# A nanobody interface with a FeoA-like protein

The target is a ferrous iron transporter FeoA-like domain-containing protein from Bacillota.

Target sequence: MPLTMASPGKEVKVVDIRDCGDIRRRLLDMGLVNGTAVRVISRNASSLLIGVNHTRLVLDFGLAYRILVQ

Starting nanobody (VHH) sequence: QVQLQESGGGLVQPGGSLRLSCAASGRISSDNYMSWFRQAPGKEREFVATAVPGYSIEFYADSVQGRFTVSRDNAKNTVYLQMNSLKPEDTAVYYCAITRSPRRADSALYWGQGTQVTVSS

This is the structural model for those sequences.
């Protein structure tokens, strides 16, 4: 499912990134590789705050939608 | 060659705010990142924040999320770190870097000289 549909506070794992361009590379640089555990912390009007390892990542919804989790 | 110049450091009371700037001279590859690091006395240099050019992506260390905001002005080739709700634990020399990996100090191609931030009552 898209990361935007994950329940807040629940740990999910990255399955894929639906983009074959530069944004995929950027997200991989930030540790969003397949099998990485992520947790949705909060949402605001336009973006998603997620926990990844010992860091926080702020993504707009259009980018977060491209991250598939299970 | 790229030169980095940080500014905006200083002494501030707990709960206060500072805004750091890092101006870059020269060309920066679009494949690189402009990242902030900090080093407290007797500690290793640690990652603070990165802005990703061209995308609405902000990447933060857990210890600063919600208090610090990273941003970039591409026209001025400058990155900013807005630091709010400062704590004594934030006392460090803050460094700007151009890196190949957003959070890895050992991937840095260029370092600024650093700017001292001191949070004390």

Residues are numbered sequentially along each chain, not by an antibody scheme. On the target, a helical face mixes charged D22, R25, R26 and D29 with nonpolar I23, L27, M30 and L63. Beside it, a strand runs from T55 to D60.

The starting binder pairs its backbone with that strand through E58 in CDR2 and Y60 in the framework. It meets the helical face with side chains from all three CDR loops, including Y33, Y55, I57 and P102.

All structures and binding effects here are computational predictions, with no experimental measurements behind them. Each variant applies one or more swaps to the template, the best design so far, and is compared with it. Swaps are always in the binder, and target residues are labelled as such.

## CDR2 and the helical face

Variant 1 makes the swap F59L, and predicted affinity is higher. Leucine at this CDR2 position rests against target M30, T55 and L57, just as phenylalanine does, while binder E58 loses its packing against target V58. Since position 59 keeps its partners, the smaller, more flexible side chain may simply fit them better. L59 enters the template.

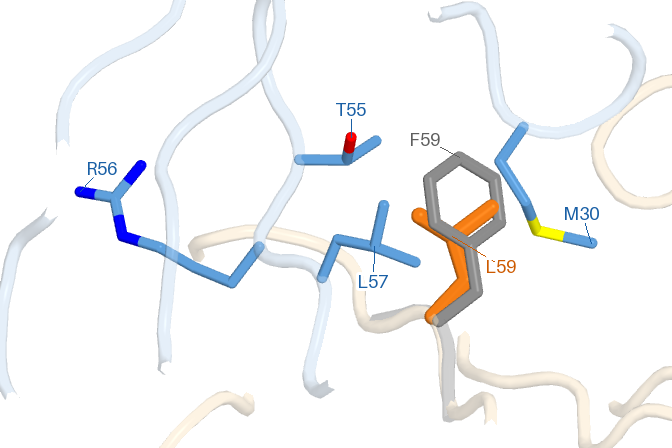
F59L beside target M30, T55, R56 and L57, with the old side chain gray, the new one orange and target residues blue. In every panel, a dashed line is a polar contact in that particular model; the discussion ignores those that don't recur across predictions.

Variant 2, Y33W+V52W, is predicted to weaken binding greatly. In the template, Y33 of CDR1 lies against target R26, D29 and M30 and hydrogen bonds to that aspartate, while V52 of CDR2 touches target R26. The variant cannot be placed reliably on the target. Two tryptophans may overcrowd the helix, but neither can be blamed alone.

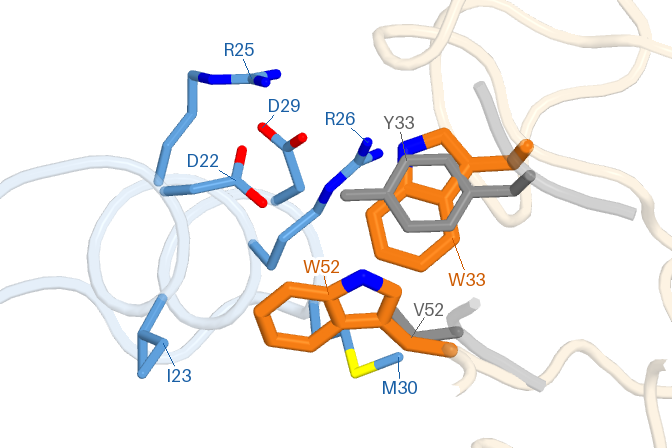
Y33W+V52W with target D22, I23, R25, R26, D29 and M30.

With Y55L in variant 3, predicted affinity is about the same. The CDR2 tyrosine hydrogen bonds to target D22 and covers target D22, I23 and R26, whereas leucine reaches only the arginine. The contacts do not explain why this loss costs so little. The template keeps Y55.

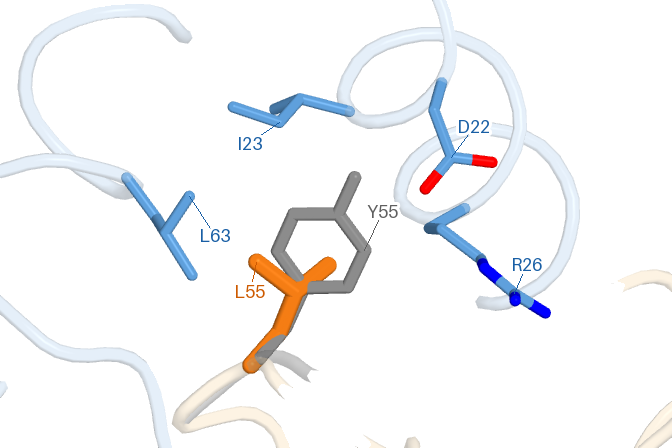
Y55L with target D22, I23, R26 and L63.

Variant 4 combines N32L+L59F, and the modelled interaction gets weaker. Position 32 in CDR1 only grazes target R26 with either side chain. Phenylalanine at 59 again meets target M30, T55 and L57, and binder D62 gains a backbone hydrogen bond to target H54. Undoing the first swap is the likely cost, because variant 1 tests that difference alone.

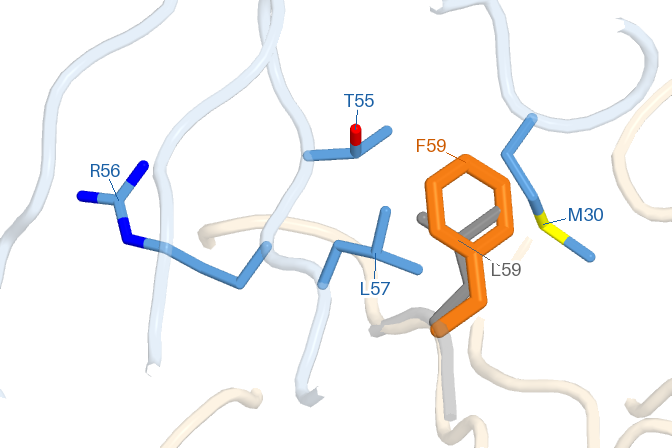
L59F with target M30, T55, R56 and L57.

Variant 5 carries Y55R+I57A, and predicted affinity is much lower. Arginine gives up the tyrosine's helix contacts and merely brushes target D60. Alanine is too short to keep isoleucine's packing against target M30, L59 and L63. CDR2 thus loosens at two points, and either could account for the decline.

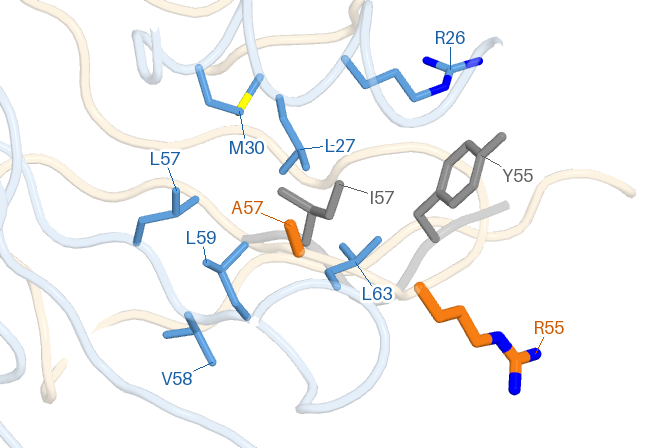
Y55R+I57A with target residues including R26, L27, M30, L59 and L63.

## The strand edge and neighboring loops

Variant 6, N32L+S56Y, is predicted to strengthen binding. Tyrosine at 56 in CDR2 retains serine's packing and backbone hydrogen bond with target D60 and extends over target S47 and V58, although binder I57 loses contact with target L59. Position 32 stays marginal. A ring covering more of the target's strands is a plausible explanation, but S56Y is not tested alone. Both swaps join the template.

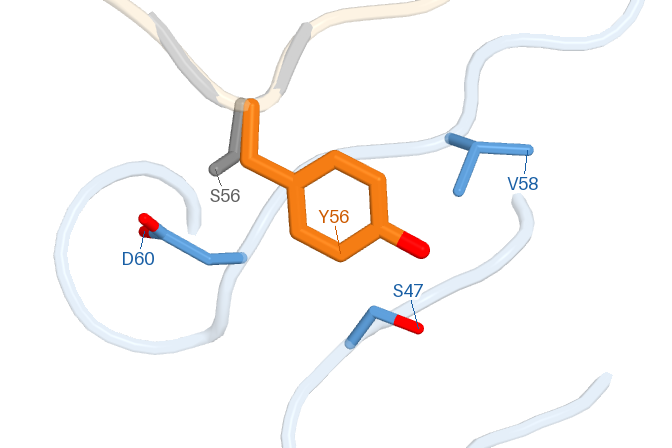
S56Y with target S47, V58 and D60.

In variant 7, D31Y+L59I, the modelled interaction gets much weaker. Position 31 in CDR1 only skims target R25 and R26 before and after, and isoleucine keeps leucine's partners. Binder Y56, however, comes away from target S47 and V58, while other contacts form at binder positions 57, 58 and 103. Isoleucine's branch near the backbone may shift CDR2, though the new tyrosine could also be responsible.

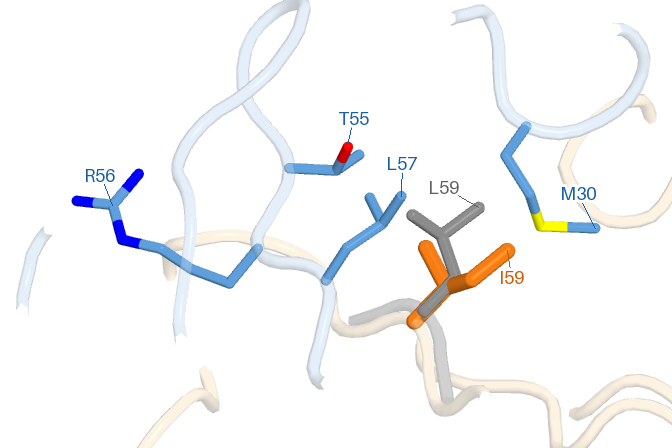
L59I with target M30, T55, R56 and L57.

Variant 8 alters CDR3 with P102L+R103K, and predicted affinity is far lower. The template's proline sits against target D29 and M30, and its arginine lies at the fringe of target M30, G31, N53 and T55. No dependable model of the new complex emerges. Proline restricts the backbone, so replacing it may disturb the loop's shape, but its effect is not separated from that of R103K.

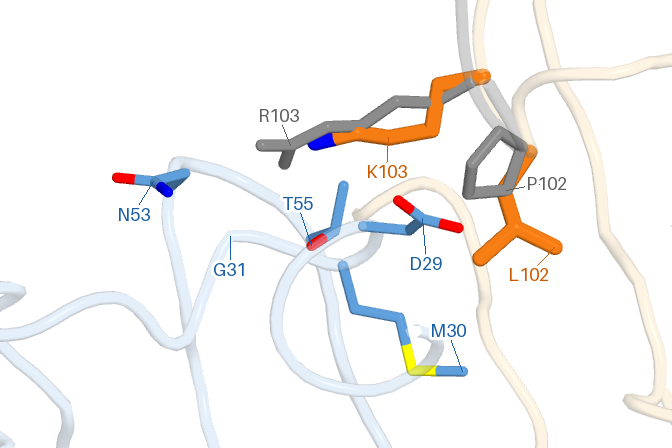
P102L+R103K with target D29, M30, G31, N53 and T55.

With E58L+S101L in variant 9, the modelled interaction gets stronger. Leucine at 58 preserves the backbone hydrogen bond to target V58 and adds packing against that valine, a natural partner for a nonpolar side chain. In CDR3, leucine at 101 reaches target D29, where serine has no steady contact. Either addition may help, and both are carried forward.

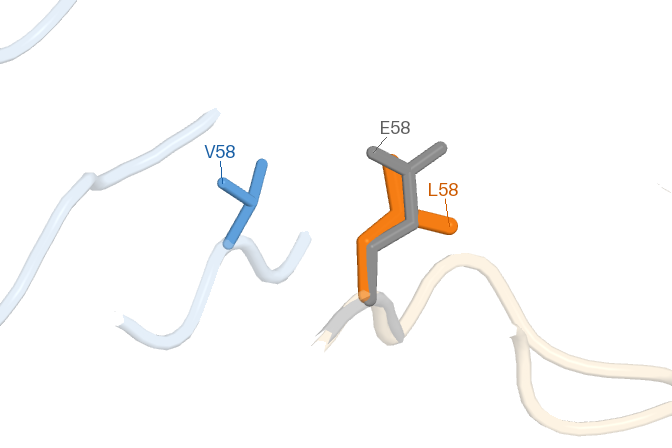
E58L beside target V58.

## Binder position 57 and the surrounding loops

Variant 10, G54N+I57M, leaves predicted affinity essentially unchanged. Position 54 in CDR2 makes no lasting contact in either form. Methionine keeps isoleucine's contacts with target M30 and L63 and adds target R26, L27 and L59, while binder R103 loses a hydrogen bond to the backbone of target M30. Wider contact brings no net gain here, and the template stays as it is.

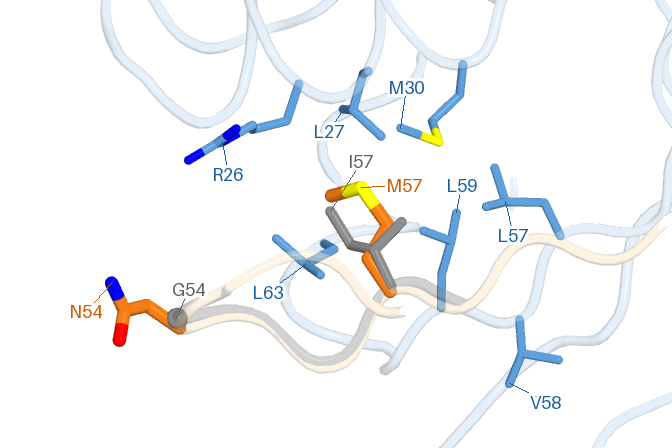
G54N+I57M with target residues including R26, L27, M30, L59 and L63.

Variant 11 brings together P53K+I57M+R103S, and predicted affinity is higher. Methionine again spreads across target R26, L27, M30, L59 and L63. Neither K53 nor S103 holds a target contact, so proline's glancing touch on target R26 and arginine's hydrogen bond disappear. Binder framework residue F47 now meets target T55, and binder V52 leaves target M30.

Flexible methionine seems suited to this largely nonpolar patch, yet variant 10 contains it without benefit, so the accompanying swaps appear to matter. All three pass into the template.

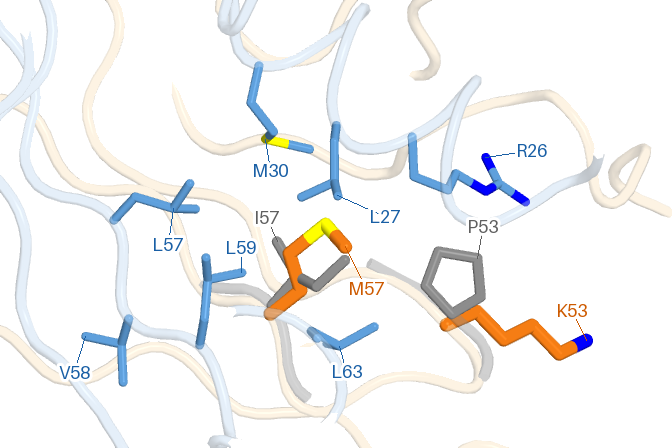
P53K+I57M with target residues including R26, L27, M30, L59 and L63.

Variant 12, D31R+Y33D+M57V, is predicted to weaken binding sharply. In this template, binder D31 forms a salt bridge with target R25. Arginine bridges to target D22 instead but lies close to the like charge of target R25. Aspartate at 33 trades the tyrosine's packing and hydrogen bonds for a salt bridge with target R26, and valine at 57 reaches only target M30 and L59. Binder S30 and Y55 also lose helix contacts. The new charge pairs apparently cannot repay these losses.

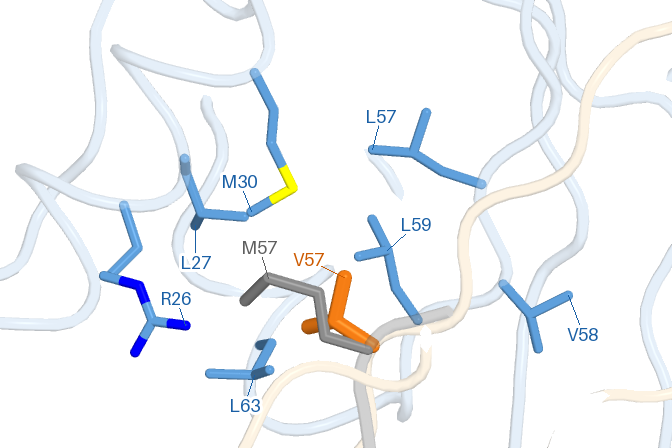
M57V with target residues including R26, L27, M30, L59 and L63.

Variant 13 makes the single swap R100K, and the modelled interaction holds about steady. Both side chains are positive, and both make only passing contact with target D29. This CDR3 position seems to tolerate a conservative change, and R100 remains in the template.

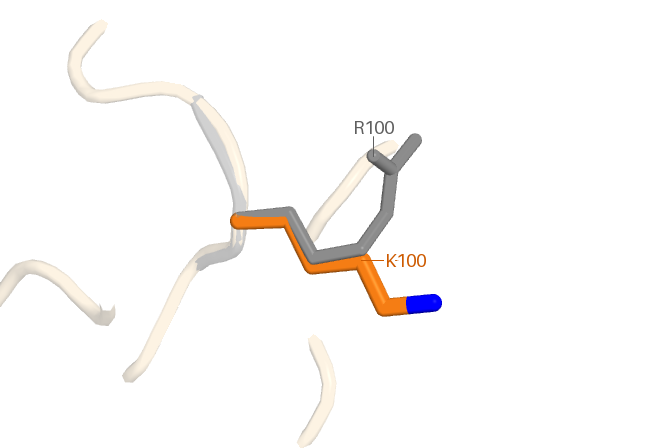
R100K, with no target residue near enough to be drawn.

For variant 14, D31S+M57W, predicted affinity is much lower. Serine gives up the salt bridge to target R25. Tryptophan keeps all of methionine's partners, adds target I23 and hydrogen bonds to target D60. Next door, however, binder Y56 loses its backbone hydrogen bond to target D60 and its packing against target S47 and V58. The bulky ring may pry CDR2 off the strand, with the lost salt bridge a possible further cost.

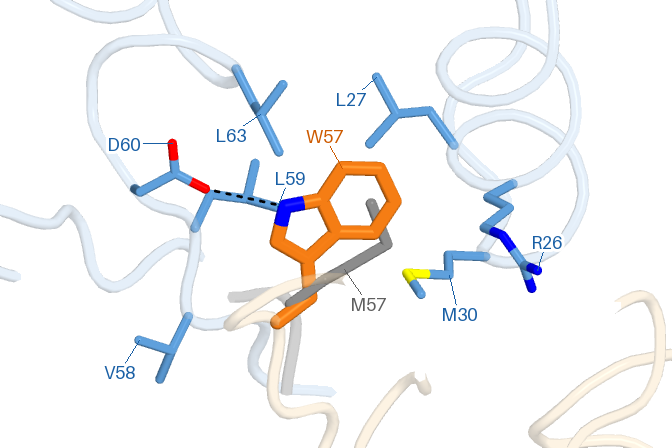
M57W with target R26, L27, M30, V58, L59, D60 and L63.

Variant 15, L32A+L101F, is predicted to make little difference to binding. Position 32 remains at the edge of target R26, and phenylalanine at 101 leans on target D29 as leucine does. Neither site appears very sensitive to these changes in size. The template retains both leucines.

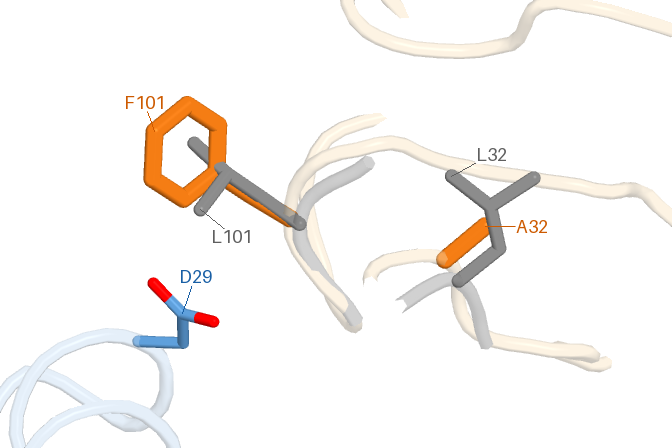
L32A+L101F with target D29.

## The charged side of the target helix

With Y55D+L101V in variant 16, the modelled interaction gets weaker. Aspartate forms a salt bridge with target R26 but forfeits the tyrosine's hydrogen bond and its packing against target D22, I23, R26 and L63. Binder Y33 also loses its hydrogen bond to target R26, and the shorter valine scarcely reaches target D29. Reduced coverage at either swapped position may outweigh the new charge pair.

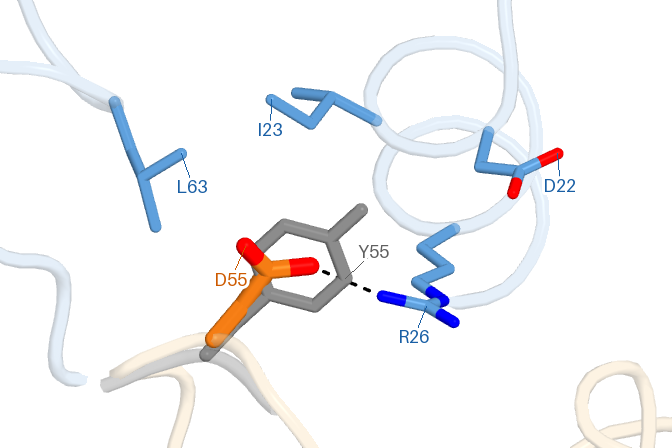
Y55D with target D22, I23, R26 and L63.

Variant 17 introduces Y33R+Y55M, and predicted affinity is far lower. The template's two tyrosines cover the helix and hydrogen bond to target D22, R26 and D29. The variant's placement is too uncertain for new contacts to be read. Because leucine is tolerated at 55 in an earlier template, suspicion falls more on R33, which would bring positive charge near target R26, but the swaps are not tested separately.

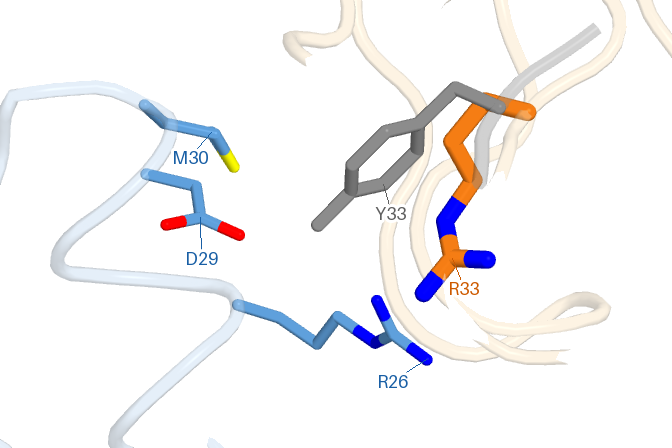
Y33R with target R26, D29 and M30.

Variant 18, D31W+Y55D+L58V, is predicted to weaken binding severely. Tryptophan lies against target D22 and R25 in place of the salt bridge, and aspartate at 55 finds no steady partner. Valine at 58 keeps the backbone hydrogen bond to target V58 but loses the packing. Binder Y33 also parts from target R26, and binder Y56 from target S47. The cost is probably spread over both helix and strands.

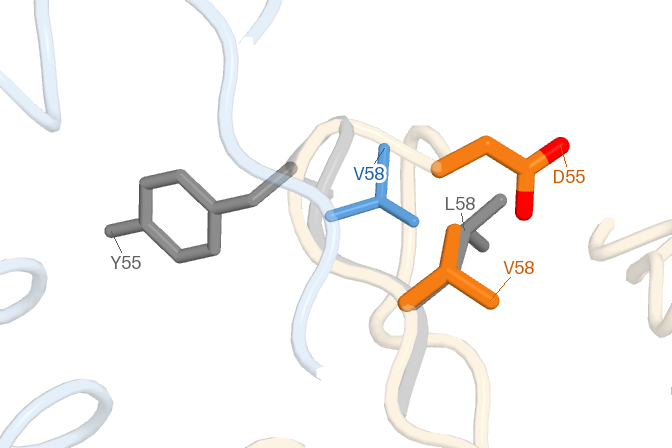
Y55D+L58V with target V58, the old binder laid onto the new pose.

In variant 19, D31Y+Y33H+Y55E, predicted affinity is lower. Tyrosine at 31 replaces the salt bridge to target R25 with packing and a backbone hydrogen bond. Histidine at 33 keeps only the hydrogen bond to target D29, and glutamate at 55 makes no stable contact. Binder K53 gains a salt bridge to target D22 and binder V52 adds helix contacts, but binder Y56 and L58 lose strand packing. These gains seem too small to offset the lost packing.

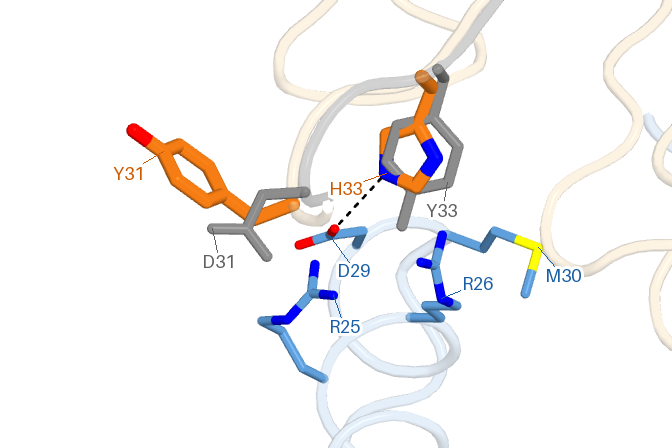
D31Y+Y33H with target R25, R26, D29 and M30.

## The whole interface

The best design is variant 11, which differs from the start by N32L+P53K+S56Y+I57M+E58L+F59L+S101L+R103S. Its predicted affinity is much higher than that of the starting nanobody, and its interface is modelled with confidence.

Final sequence: QVQLQESGGGLVQPGGSLRLSCAASGRISSDLYMSWFRQAPGKEREFVATAVKGYYMLLYADSVQGRFTVSRDNAKNTVYLQMNSLKPEDTAVYYCAITRLPSRADSALYWGQGTQVTVSS

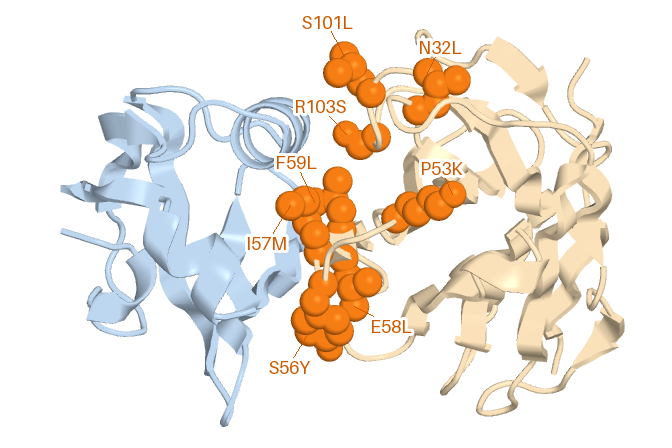
The final complex, with the target pale blue, the binder pale orange and side chains that differ from the start as orange spheres.

The predictions favor a binder that pairs its backbone with the target strand and covers the nearby surface with well-fitted side chains. Binder positions 56, 58 and 60 supply backbone hydrogen bonds, with tyrosine favored at 56 and leucine at 58. Leucine is preferred to phenylalanine at 59, the only gain traced to a single swap. At 57, the best combination has a long, flexible methionine reaching target L27, M30, L59 and L63. Binder framework residues Y60, D62 and Q65 engage target R56 and its neighbors, although no variant tests them.

On the helical face, the predictions favor keeping binder Y33 for packing and hydrogen bonding, an acidic D31 opposite target R25, and P102 against target D29 and M30. Position 55 accepts tyrosine or leucine, and position 101 leucine or phenylalanine.

The changes to avoid are inferred from combined swaps and so are less certain. They include charged residues at 33 or 55, small side chains or tryptophan at 57, paired tryptophans at 33 and 52, branching near the backbone at 58 or 59, and loss of D31 or P102. In these models, an added salt bridge or extra contact does not rescue a variant that gives up its packing on the helix or strand.